A phenylalanine on a strand, offering its flat, greasy ring to a partner, is the feature to learn first on this target, the TNase-like domain-containing protein from a Geminicoccaceae bacterium. The binder is a minibinder of 64 residues.

Target sequence: MQPPVGKATVFRRIFRAGAVSFLFSLACSGLAVAQTVDGLARVGDDGRISVSGHTFRLYGIDLARLGRDCRTTRRPVRCADKSVLVLRDIVDGFVHCHPAGGDEALCTIAGKRMFDERIDIAERLLIEGFAFAGENAPARYRRLERVARSRENGVWGDDFIDIR

Starting binder sequence: MTLFERLVELAERNGYSIEEDDRGRYWLLIPEEGGSYQAVRFDRSDPDLQIAIRELERRERRRR

A model of the two together, with the target as the first chain:
């Protein structure tokens, strides 16, 4: 259960006027690991996701880095900065993160249509060509990277070259 | 009663909440097992409101 503290400062609860009393008795299972960390998220300049007082790296990927991983011929663009900007566009609203050990988490966002299944943020970055599957990534992540490469998405496209 | 007011009443009746974030967007929060929730973004447009109302009514009927 996510504590309501930080949420009360950024949200206006919308409800009909009326006396509603919630008696919530929480037996604190503070070591109930694997608990989802939910809330509005921010993306730092280093590509970390901050949500409800926690800061995570996305499990299983590395964001595309400037230099050796991408280039552009049209404008000077640092690929790491572009990937962070893409991540910020993806992370728009509520995020649900499942801690995956250390400072990593598998984080999801709402699907494209209302009530659709959540979308894995890492998968979206991979298929759009702004992340690479890490050394110990799930096979699914490696497949998505290969698809992004074959489709020339993101950093795999001809518009990206190294800028010295 | 507007469609938005209808949705609010339906959500409250089922123990859900509707929240507006600091960017003016609306979220229907539906509790899930394990203490989490499903957060469904919607606009206060008639299409979105109708979709949300229909879905909540469908879920309500399934719980009969």
């Amino acid at each position: 259960m996510q504590p309501p503290v930080g949420k009360a400062t950024v949200f206006r609860r919308i409800f009909r006027a009326g006396a509603v009393s919630f008696l919530f008795s929480l037996a604190c299972s503070g070591l109930a690991v694997a608990q989802t960390v939910d809330g509005l998220a921010r993306v730092g300049d280093d590509g970390r996701i901050s949500v409800s007082g926690h800061t995570f790296r996305l499990y299983g990927i590395d964001l595309a880095r400037l230099g050796r991983d991408c280039r552009t011929t049209r404008r000077p663009v640092r690929c790491a900065d572009k990937s962070v900007l893409v991540l910020r566009d993806i992370v728009d609203g509520f995020v649900h993160c499942h801690p995956a050990g250390g400072d990593e988490a598998l984080c999801t966002i709402a699907g494209k249509r209302m009530f659709d299944e959540r979308i894995d943020i890492a998968e979206r970055l991979l298929i759009e060509g702004f992340a690479f599957a890490g050394e110990n990534a799930p096979a699914r992540y490696r497949r998505l990277e290969r698809v992004a490469r074959s489709r020339e998405n993101g950093v795999w496209g001809d518009d990206f070259i190294d800028i010295r | 009663m507007t469609l938005f007011e209808r949705l609010v009443e339906l959500a409250e009746r089922n123990g859900y909440s509707i929240e507006e974030d600091d960017r003016g967007r609306y979220w229907l929060l539906i509790p899930e097992e394990g203490g989490s929730y499903q957060a469904v973004r919607f606009d206060r447009s008639d299409p979105d409101l109708q979709i949300a109302i229909r879905e909540l009514e469908r879920r309500e009927r399934r719980r009969r």

The phenylalanine is the target's F94. In the starting model, the binder's W27, L29, Y37 and A39 all lie against it. Nearby, the target's M114 and F115 form a second hydrophobic patch, met by the binder's L28, V40, F42 and I51. Charges frame the site: the target's D92 pairs with the binder's R23 and R25, and its R118 with E32. The target's R12 to R16 meet the binder's first helix and first strand.

Structures and outcomes alike are computed, not measured: every effect reported here rests on how a structure prediction model scores the interface. Whether any of these designs really binds is unknown. Each variant is compared with the incumbent, the best design so far.

### Variant 1: E20F/Y26I

This variant is predicted to bind worse than the incumbent, which stays. In the incumbent, E20 on strand 1 forms a salt bridge with the target's R12, and Y26 on strand 2 lies against I14. The variant's model is too uncertain to show what replaces them. Phenylalanine has no charge to offer R12, which may contribute, but the two changes are not separated.

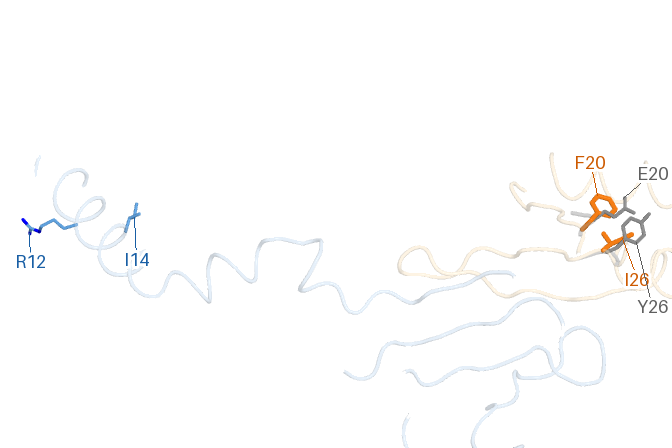
Close-up of E20F/Y26I, with old side chains gray, new ones orange and the target's R12 and I14 blue. These views use one predicted model apiece and draw its polar contacts as dashes; a bond that most other predictions lack is treated as absent in the text.

### Variant 2: V8R/A39I

The pair is predicted to be neutral, so the incumbent stays. On helix 1, R8 loses the contact V8 had with the target's F15. On strand 3, I39 keeps A39's contact with F94 and adds V95, H96 and A110, as a larger hydrophobic side chain can. But the pose shifts, and S36 loses its hydrogen bond to D38. Gains and losses may simply offset each other.

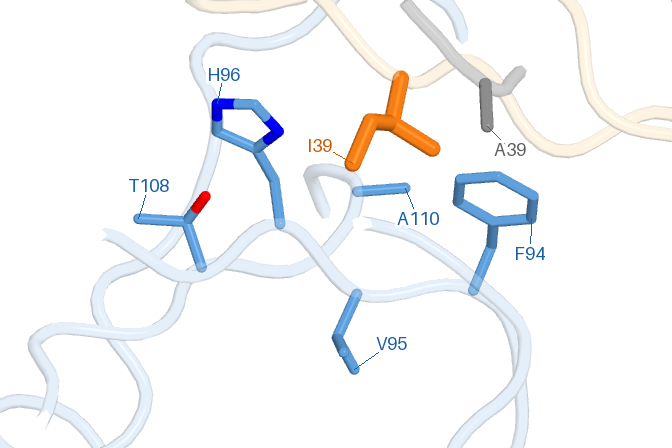
Close-up of A39I, with the target's F94, V95, H96, T108 and A110.

### Variant 3: S36K/I51L

By the model, this variant is far less likely to bind, and the incumbent is kept. S36 on strand 3 hydrogen-bonds to the target's D38, while I51 on helix 2 rests on M114. The new interface cannot be read reliably. Lysine is much bulkier than serine and may not fit, yet its positive charge could have suited D38, so the cause stays open.

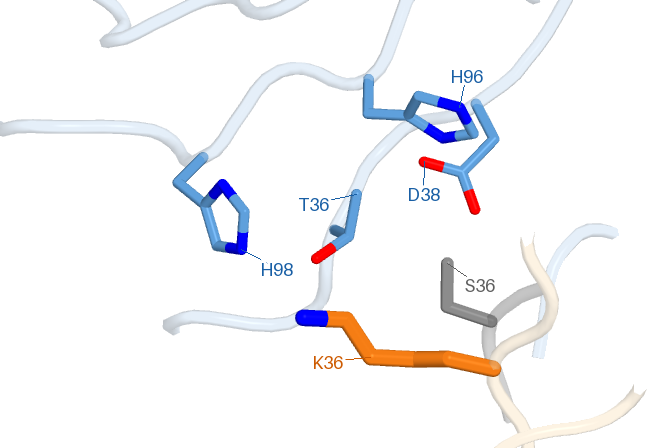
Close-up of S36K, the variant laid onto the earlier design's pose, with the target's T36, D38, H96 and H98.

### Variant 4: E9A/R23K

Here the complex is predicted to be stabilized, and both changes carry forward into a new incumbent. E9 on helix 1 sat against the target's R16; A9 touches nothing firmly. In the loop after strand 1, K23 keeps the salt bridge that R23 made with D92, since both side chains are positive. The pose shifts, but the listed contacts do not explain the gain.

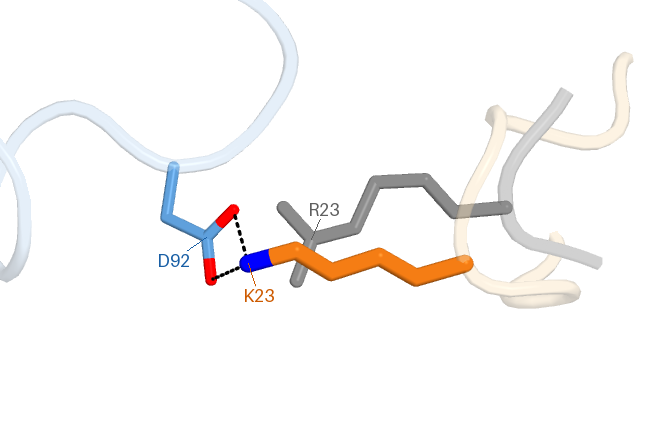
Close-up of R23K, with the target's D92.

### Variant 5: R25E/A39L

The model predicts much weaker binding, so the incumbent holds. R25 on strand 2 forms a salt bridge with the target's D92, and A39 on strand 3 lies against F94. The variant's pose is not dependable enough to trace either contact. A glutamate facing D92 would put two negative charges together, a likely part of the problem, though A39L may share the blame.

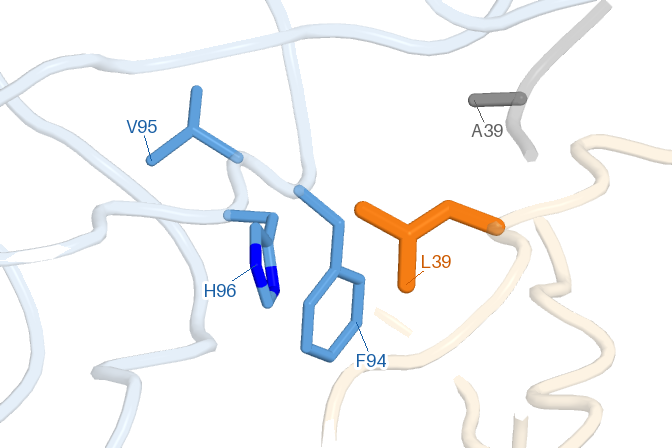
Close-up of A39L, with the target's F94, V95 and H96.

### Variant 6: D21E/E32Q

This pair is predicted to be strongly deleterious; neither change is kept. D21 on strand 1 touches the target's L40, and E32 at the end of strand 2 forms a salt bridge with R118. The variant yields no trustworthy interface. Glutamine is close to glutamate in size but uncharged, so losing the pairing with R118 is a plausible contributor. D21E is not tested apart from it.

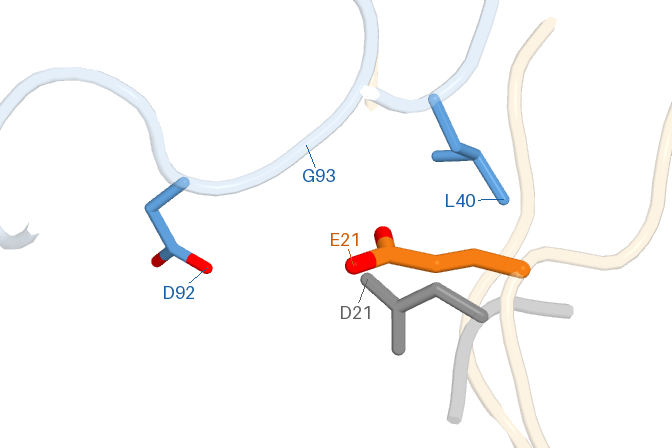
Close-up of D21E, with the target's L40, D92 and G93.

### Variant 7: R25E/R41K

Predicted to bind more weakly, this variant leaves the incumbent in place. R25E returns with a different companion, and this time the model is readable: E25 has no firm contact where R25 paired with the target's D92. Like charges repel, which fits both variants carrying R25E. K41 on strand 3 only grazes D92 and M114, much as R41 grazed M114.

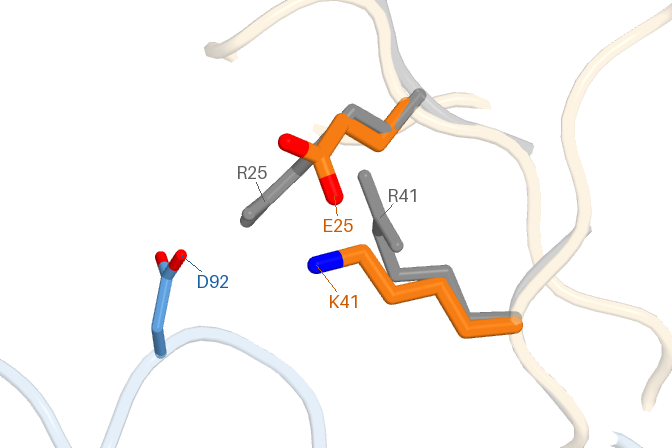
Close-up of R25E/R41K, the old binder laid onto the new pose, with the target's D92.

### Variant 8: V40I/R41K

The complex is predicted to be greatly destabilized, and the incumbent remains. I40 on strand 3 still covers the target's M114 and F115, as V40 did, and K41 still only brushes M114. The visible loss is next door but two: Y37 gives up D38, F94 and H96. Isoleucine's extra bulk may disturb the strand, but the variant does not isolate it.

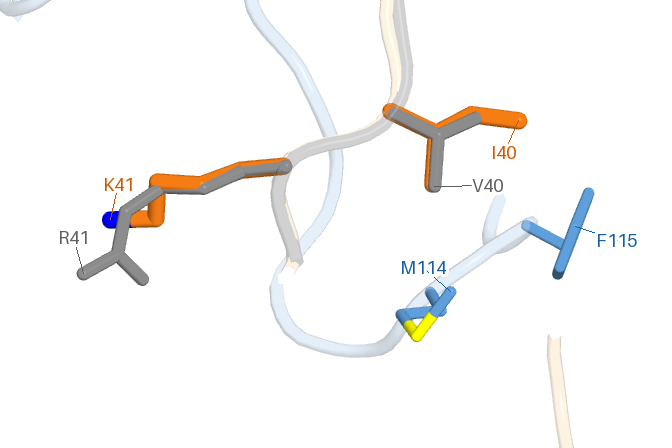
Close-up of V40I/R41K, the old binder laid onto the new pose, with the target's M114 and F115.

### Variant 9: F42L/A52M

Binding is predicted to be worse, and the incumbent stays. On strand 3, L42 loses the contact F42 made with the target's M114. On helix 2, M52 gains that same methionine, but as the pose shifts D48 and I51 lose it and V40 loses F115. Leucine lacks phenylalanine's broad ring, so it may cover M114 less well.

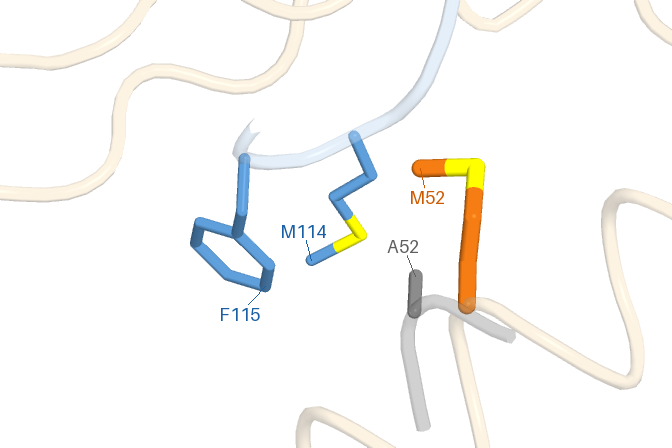
Close-up of A52M, with the target's M114 and F115.

### Variant 10: R41L/D43S

This variant is more likely to bind, by the model, and becomes the incumbent with both changes. L41 on strand 3 merely skims the target's M114, as R41 did; position 43, in the following loop, has no firm contact before or after. The pose shifts, but nothing in these contacts accounts for the improvement or divides it between the two.

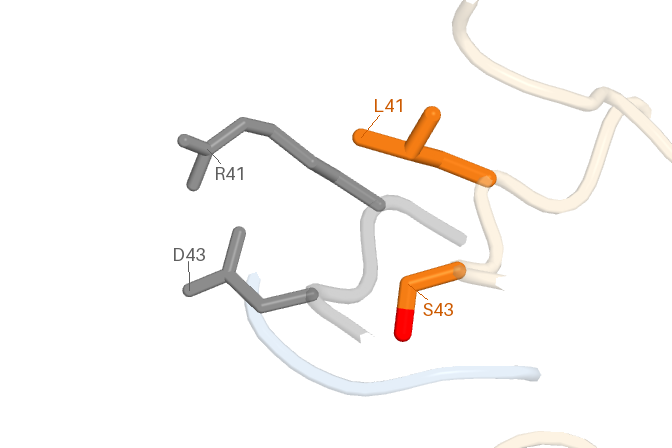
Close-up of R41L/D43S, where no target residue is close enough to be drawn.

### Variant 11: L10I/E20R

The two changes together are predicted to be beneficial, and both are carried forward. L10 on helix 1 is clear of the target, and so is I10. By now E20 on strand 1 no longer holds R12, the pose having moved since the start; R20 only grazes the target's L40. The pose shifts again, and the contacts leave the gain unexplained.

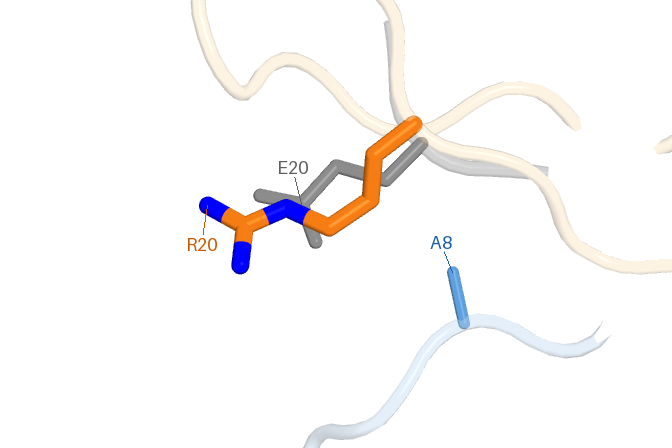
Close-up of E20R, with the target's A8.

### Variant 12: R6Q/R54D

By a wide margin, this variant is predicted to bind worse; the incumbent stays. Neither R6 on helix 1 nor R54 on helix 2 has a firm target contact, and neither do their replacements. Yet the pose shifts: I51 loses the target's M114 and F115, and L28 loses F115, while I30 picks up F115 and A52 picks up M114. Both changes remove positive charge, but how that acts is unclear.

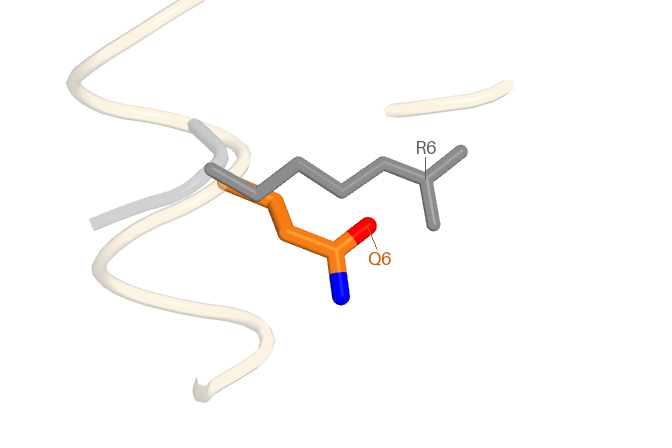
Close-up of R6Q, the old binder laid onto the new pose, where no target residue is close enough to be drawn.

### Variant 13: R6Q/G15N

Again the predicted destabilization is large, and the incumbent is retained. R6Q comes back beside G15N, in the loop between helix 1 and strand 1. Neither position touches the target firmly, yet the binder settles in a different pose. Glycine is unusually flexible, and asparagine may restrict that loop, but R6Q could equally matter.

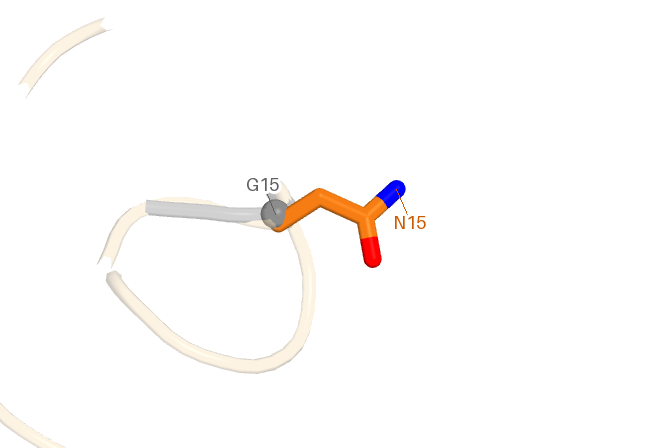
Close-up of G15N, the old binder laid onto the new pose, where no target residue is close enough to be drawn.

### Variant 14: R54D/R63A

The prediction is weaker binding, though a less severe drop than the last two; the incumbent is unchanged. Both residues sit on helix 2, away from the target before and after. The one recorded loss is I51's contact with the target's F115. Swapping in a negative charge at 54 might alter the helix, but the contacts do not settle it.

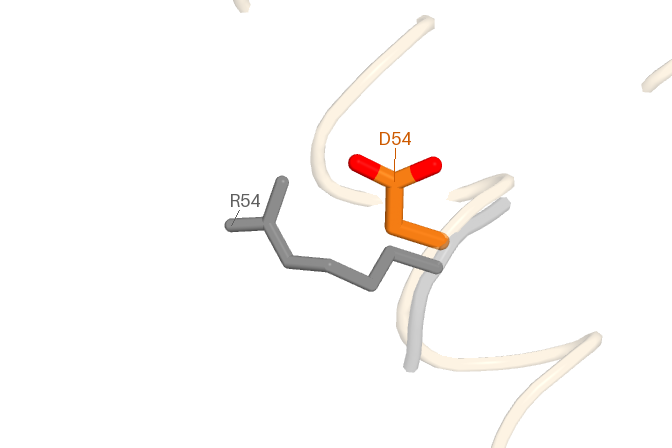
Close-up of R54D, where no target residue is close enough to be drawn.

### Variant 15: R20E/L29F

This variant is far less likely to bind, by the model, so the incumbent stands. L29 on strand 2 lies against the target's F94; F29 instead meets T72 and R74, in a different pose. E20, the original residue restored, loses R20's slight touch on L40. Phenylalanine's larger ring may not fit where leucine did.

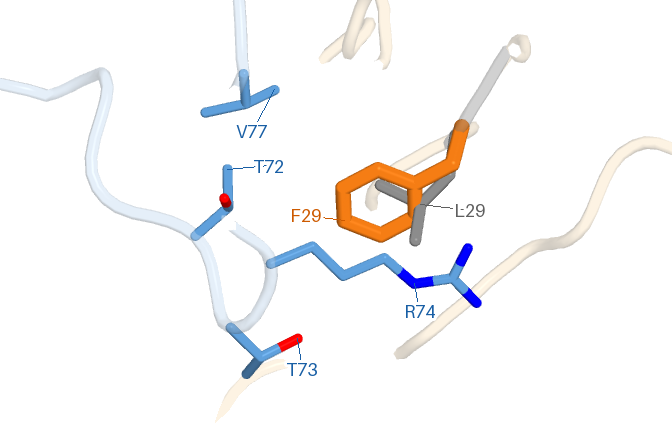
Close-up of L29F, the old binder laid onto the new pose, with the target's T72, T73, R74 and V77.

### Variant 16: Y26F/L56S

A strongly deleterious effect is predicted, and neither change is adopted. Y26 on strand 2 is free of firm contacts in the incumbent; F26 lands on the target's F160 and I163, because the whole pose is different. On helix 2, L56 grazes F115 and S56 does not. Serine is small and polar, a poorer match for a phenylalanine, which may contribute.

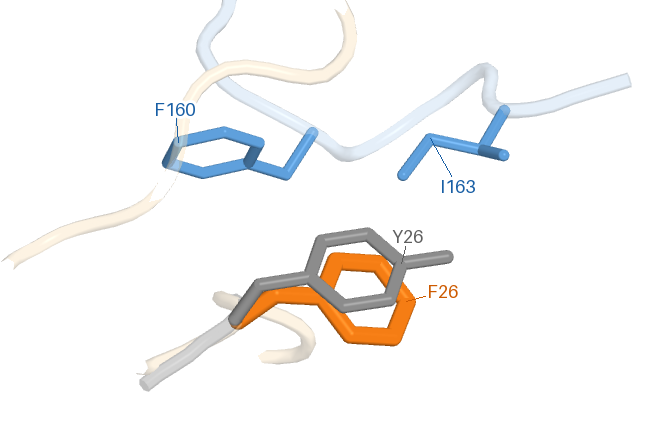
Close-up of Y26F, the old binder laid onto the new pose, with the target's F160 and I163.

### Variant 17: Y37W/F42L

Much weaker binding is predicted, and the incumbent stays. Y37 on strand 3 touches the target's D38, F94 and H96, and its side chain hydrogen-bonds to the backbone of G39. W37 keeps D38 and H96 but loses F94 and G39; tryptophan lacks tyrosine's hydroxyl. L42 again loses M114, as in the earlier F42L variant, so the damage cannot be pinned on one change.

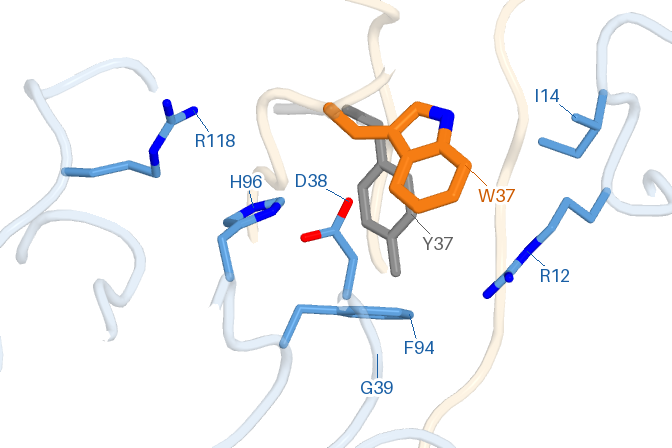
Close-up of Y37W, with the target's R12, I14, D38, G39, F94, H96 and R118.

### Variant 18: P31S/E32D

The complex is predicted to be far less stable than the incumbent, which is kept. P31, late in strand 2, has no firm contact before or after its change. E32's salt bridge with the target's R118 disappears with D32, and S36 loses its hydrogen bond to D38. Aspartate keeps the negative charge but is shorter, so it may not reach R118.

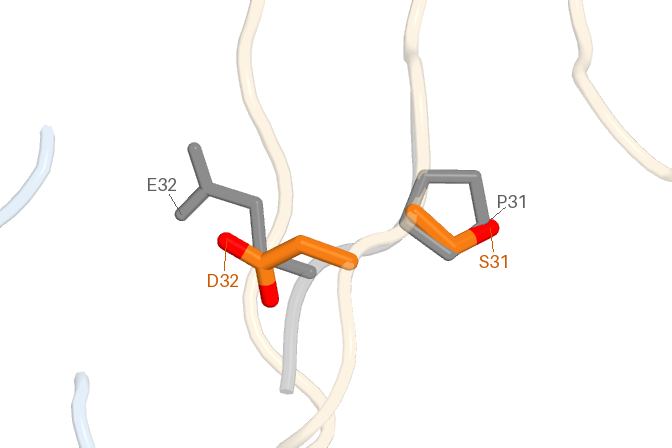
Close-up of P31S/E32D, the old binder laid onto the new pose, where no target residue is close enough to be drawn.

### Variant 19: W27I/L28W

This variant is predicted to bind much worse, and the incumbent remains. On strand 2, W27 covers the target's G93 and F94, while L28 sits against F115. The variant's interface is too uncertain to read. Isoleucine lacks tryptophan's aromatic surface, and tryptophan is far bulkier than leucine; either mismatch might contribute.

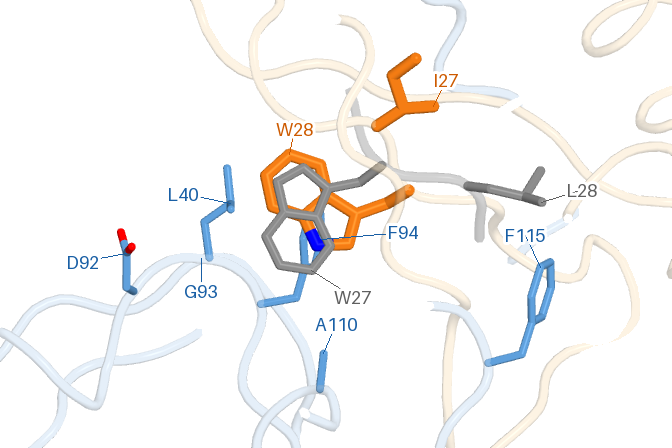
Close-up of W27I/L28W, the variant laid onto the earlier design's pose, with the target's L40, D92, G93, F94, A110 and F115.

### The best design

The overall best is variant 11, which carries E9A, L10I, E20R, R23K, R41L and D43S. It is predicted to bind far better than the starting design.

Final binder sequence: MTLFERLVAIAERNGYSIERDDKGRYWLLIPEEGGSYQAVLFSRSDPDLQIAIRELERRERRRR

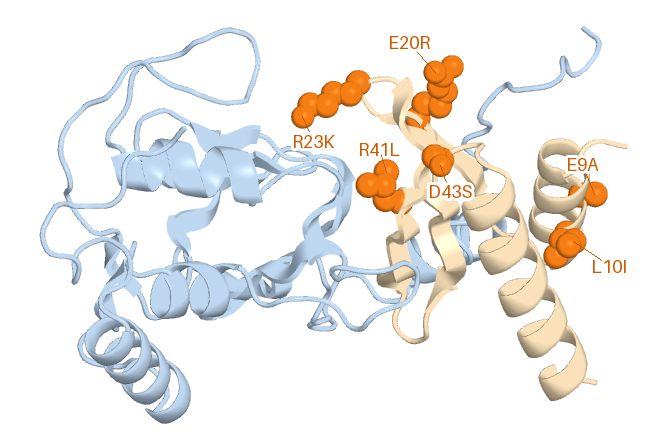
The whole final complex, target pale blue and binder pale orange, with the side chains that differ from the start as orange spheres.

### What this target wants from a binder

The predictions favor a binder that centers on the target's F94. W27, L29, Y37 and A39 cover it in the final model. Tryptophan at 27, leucine at 29 and tyrosine at 37 are the safer choices, since each replacement came in a variant that fared far worse, though never alone. Position 39 is less clear: isoleucine was neutral in one pair, leucine part of a poor one.

The patch of M114 and F115 wants hydrophobic side chains: L28, V40, F42 and I51. Phenylalanine at 42 has the steadier support, because both variants with leucine there lost M114 and ranked lower.

The charges need matching. Keep a positive residue at 25 for D92; glutamate failed in two pairings. Lysine serves at 23. At 32, glutamate seems to need both its charge and its length for R118, as neither glutamine nor aspartate did well. A small serine at 36 suits D38.

Finally, residues away from the interface still count. Avoid casual changes at R6, G15 and R54, even though the contacts do not show why they matter. The gains, too, came in pairs with little visible change in contact, so no single change can claim them.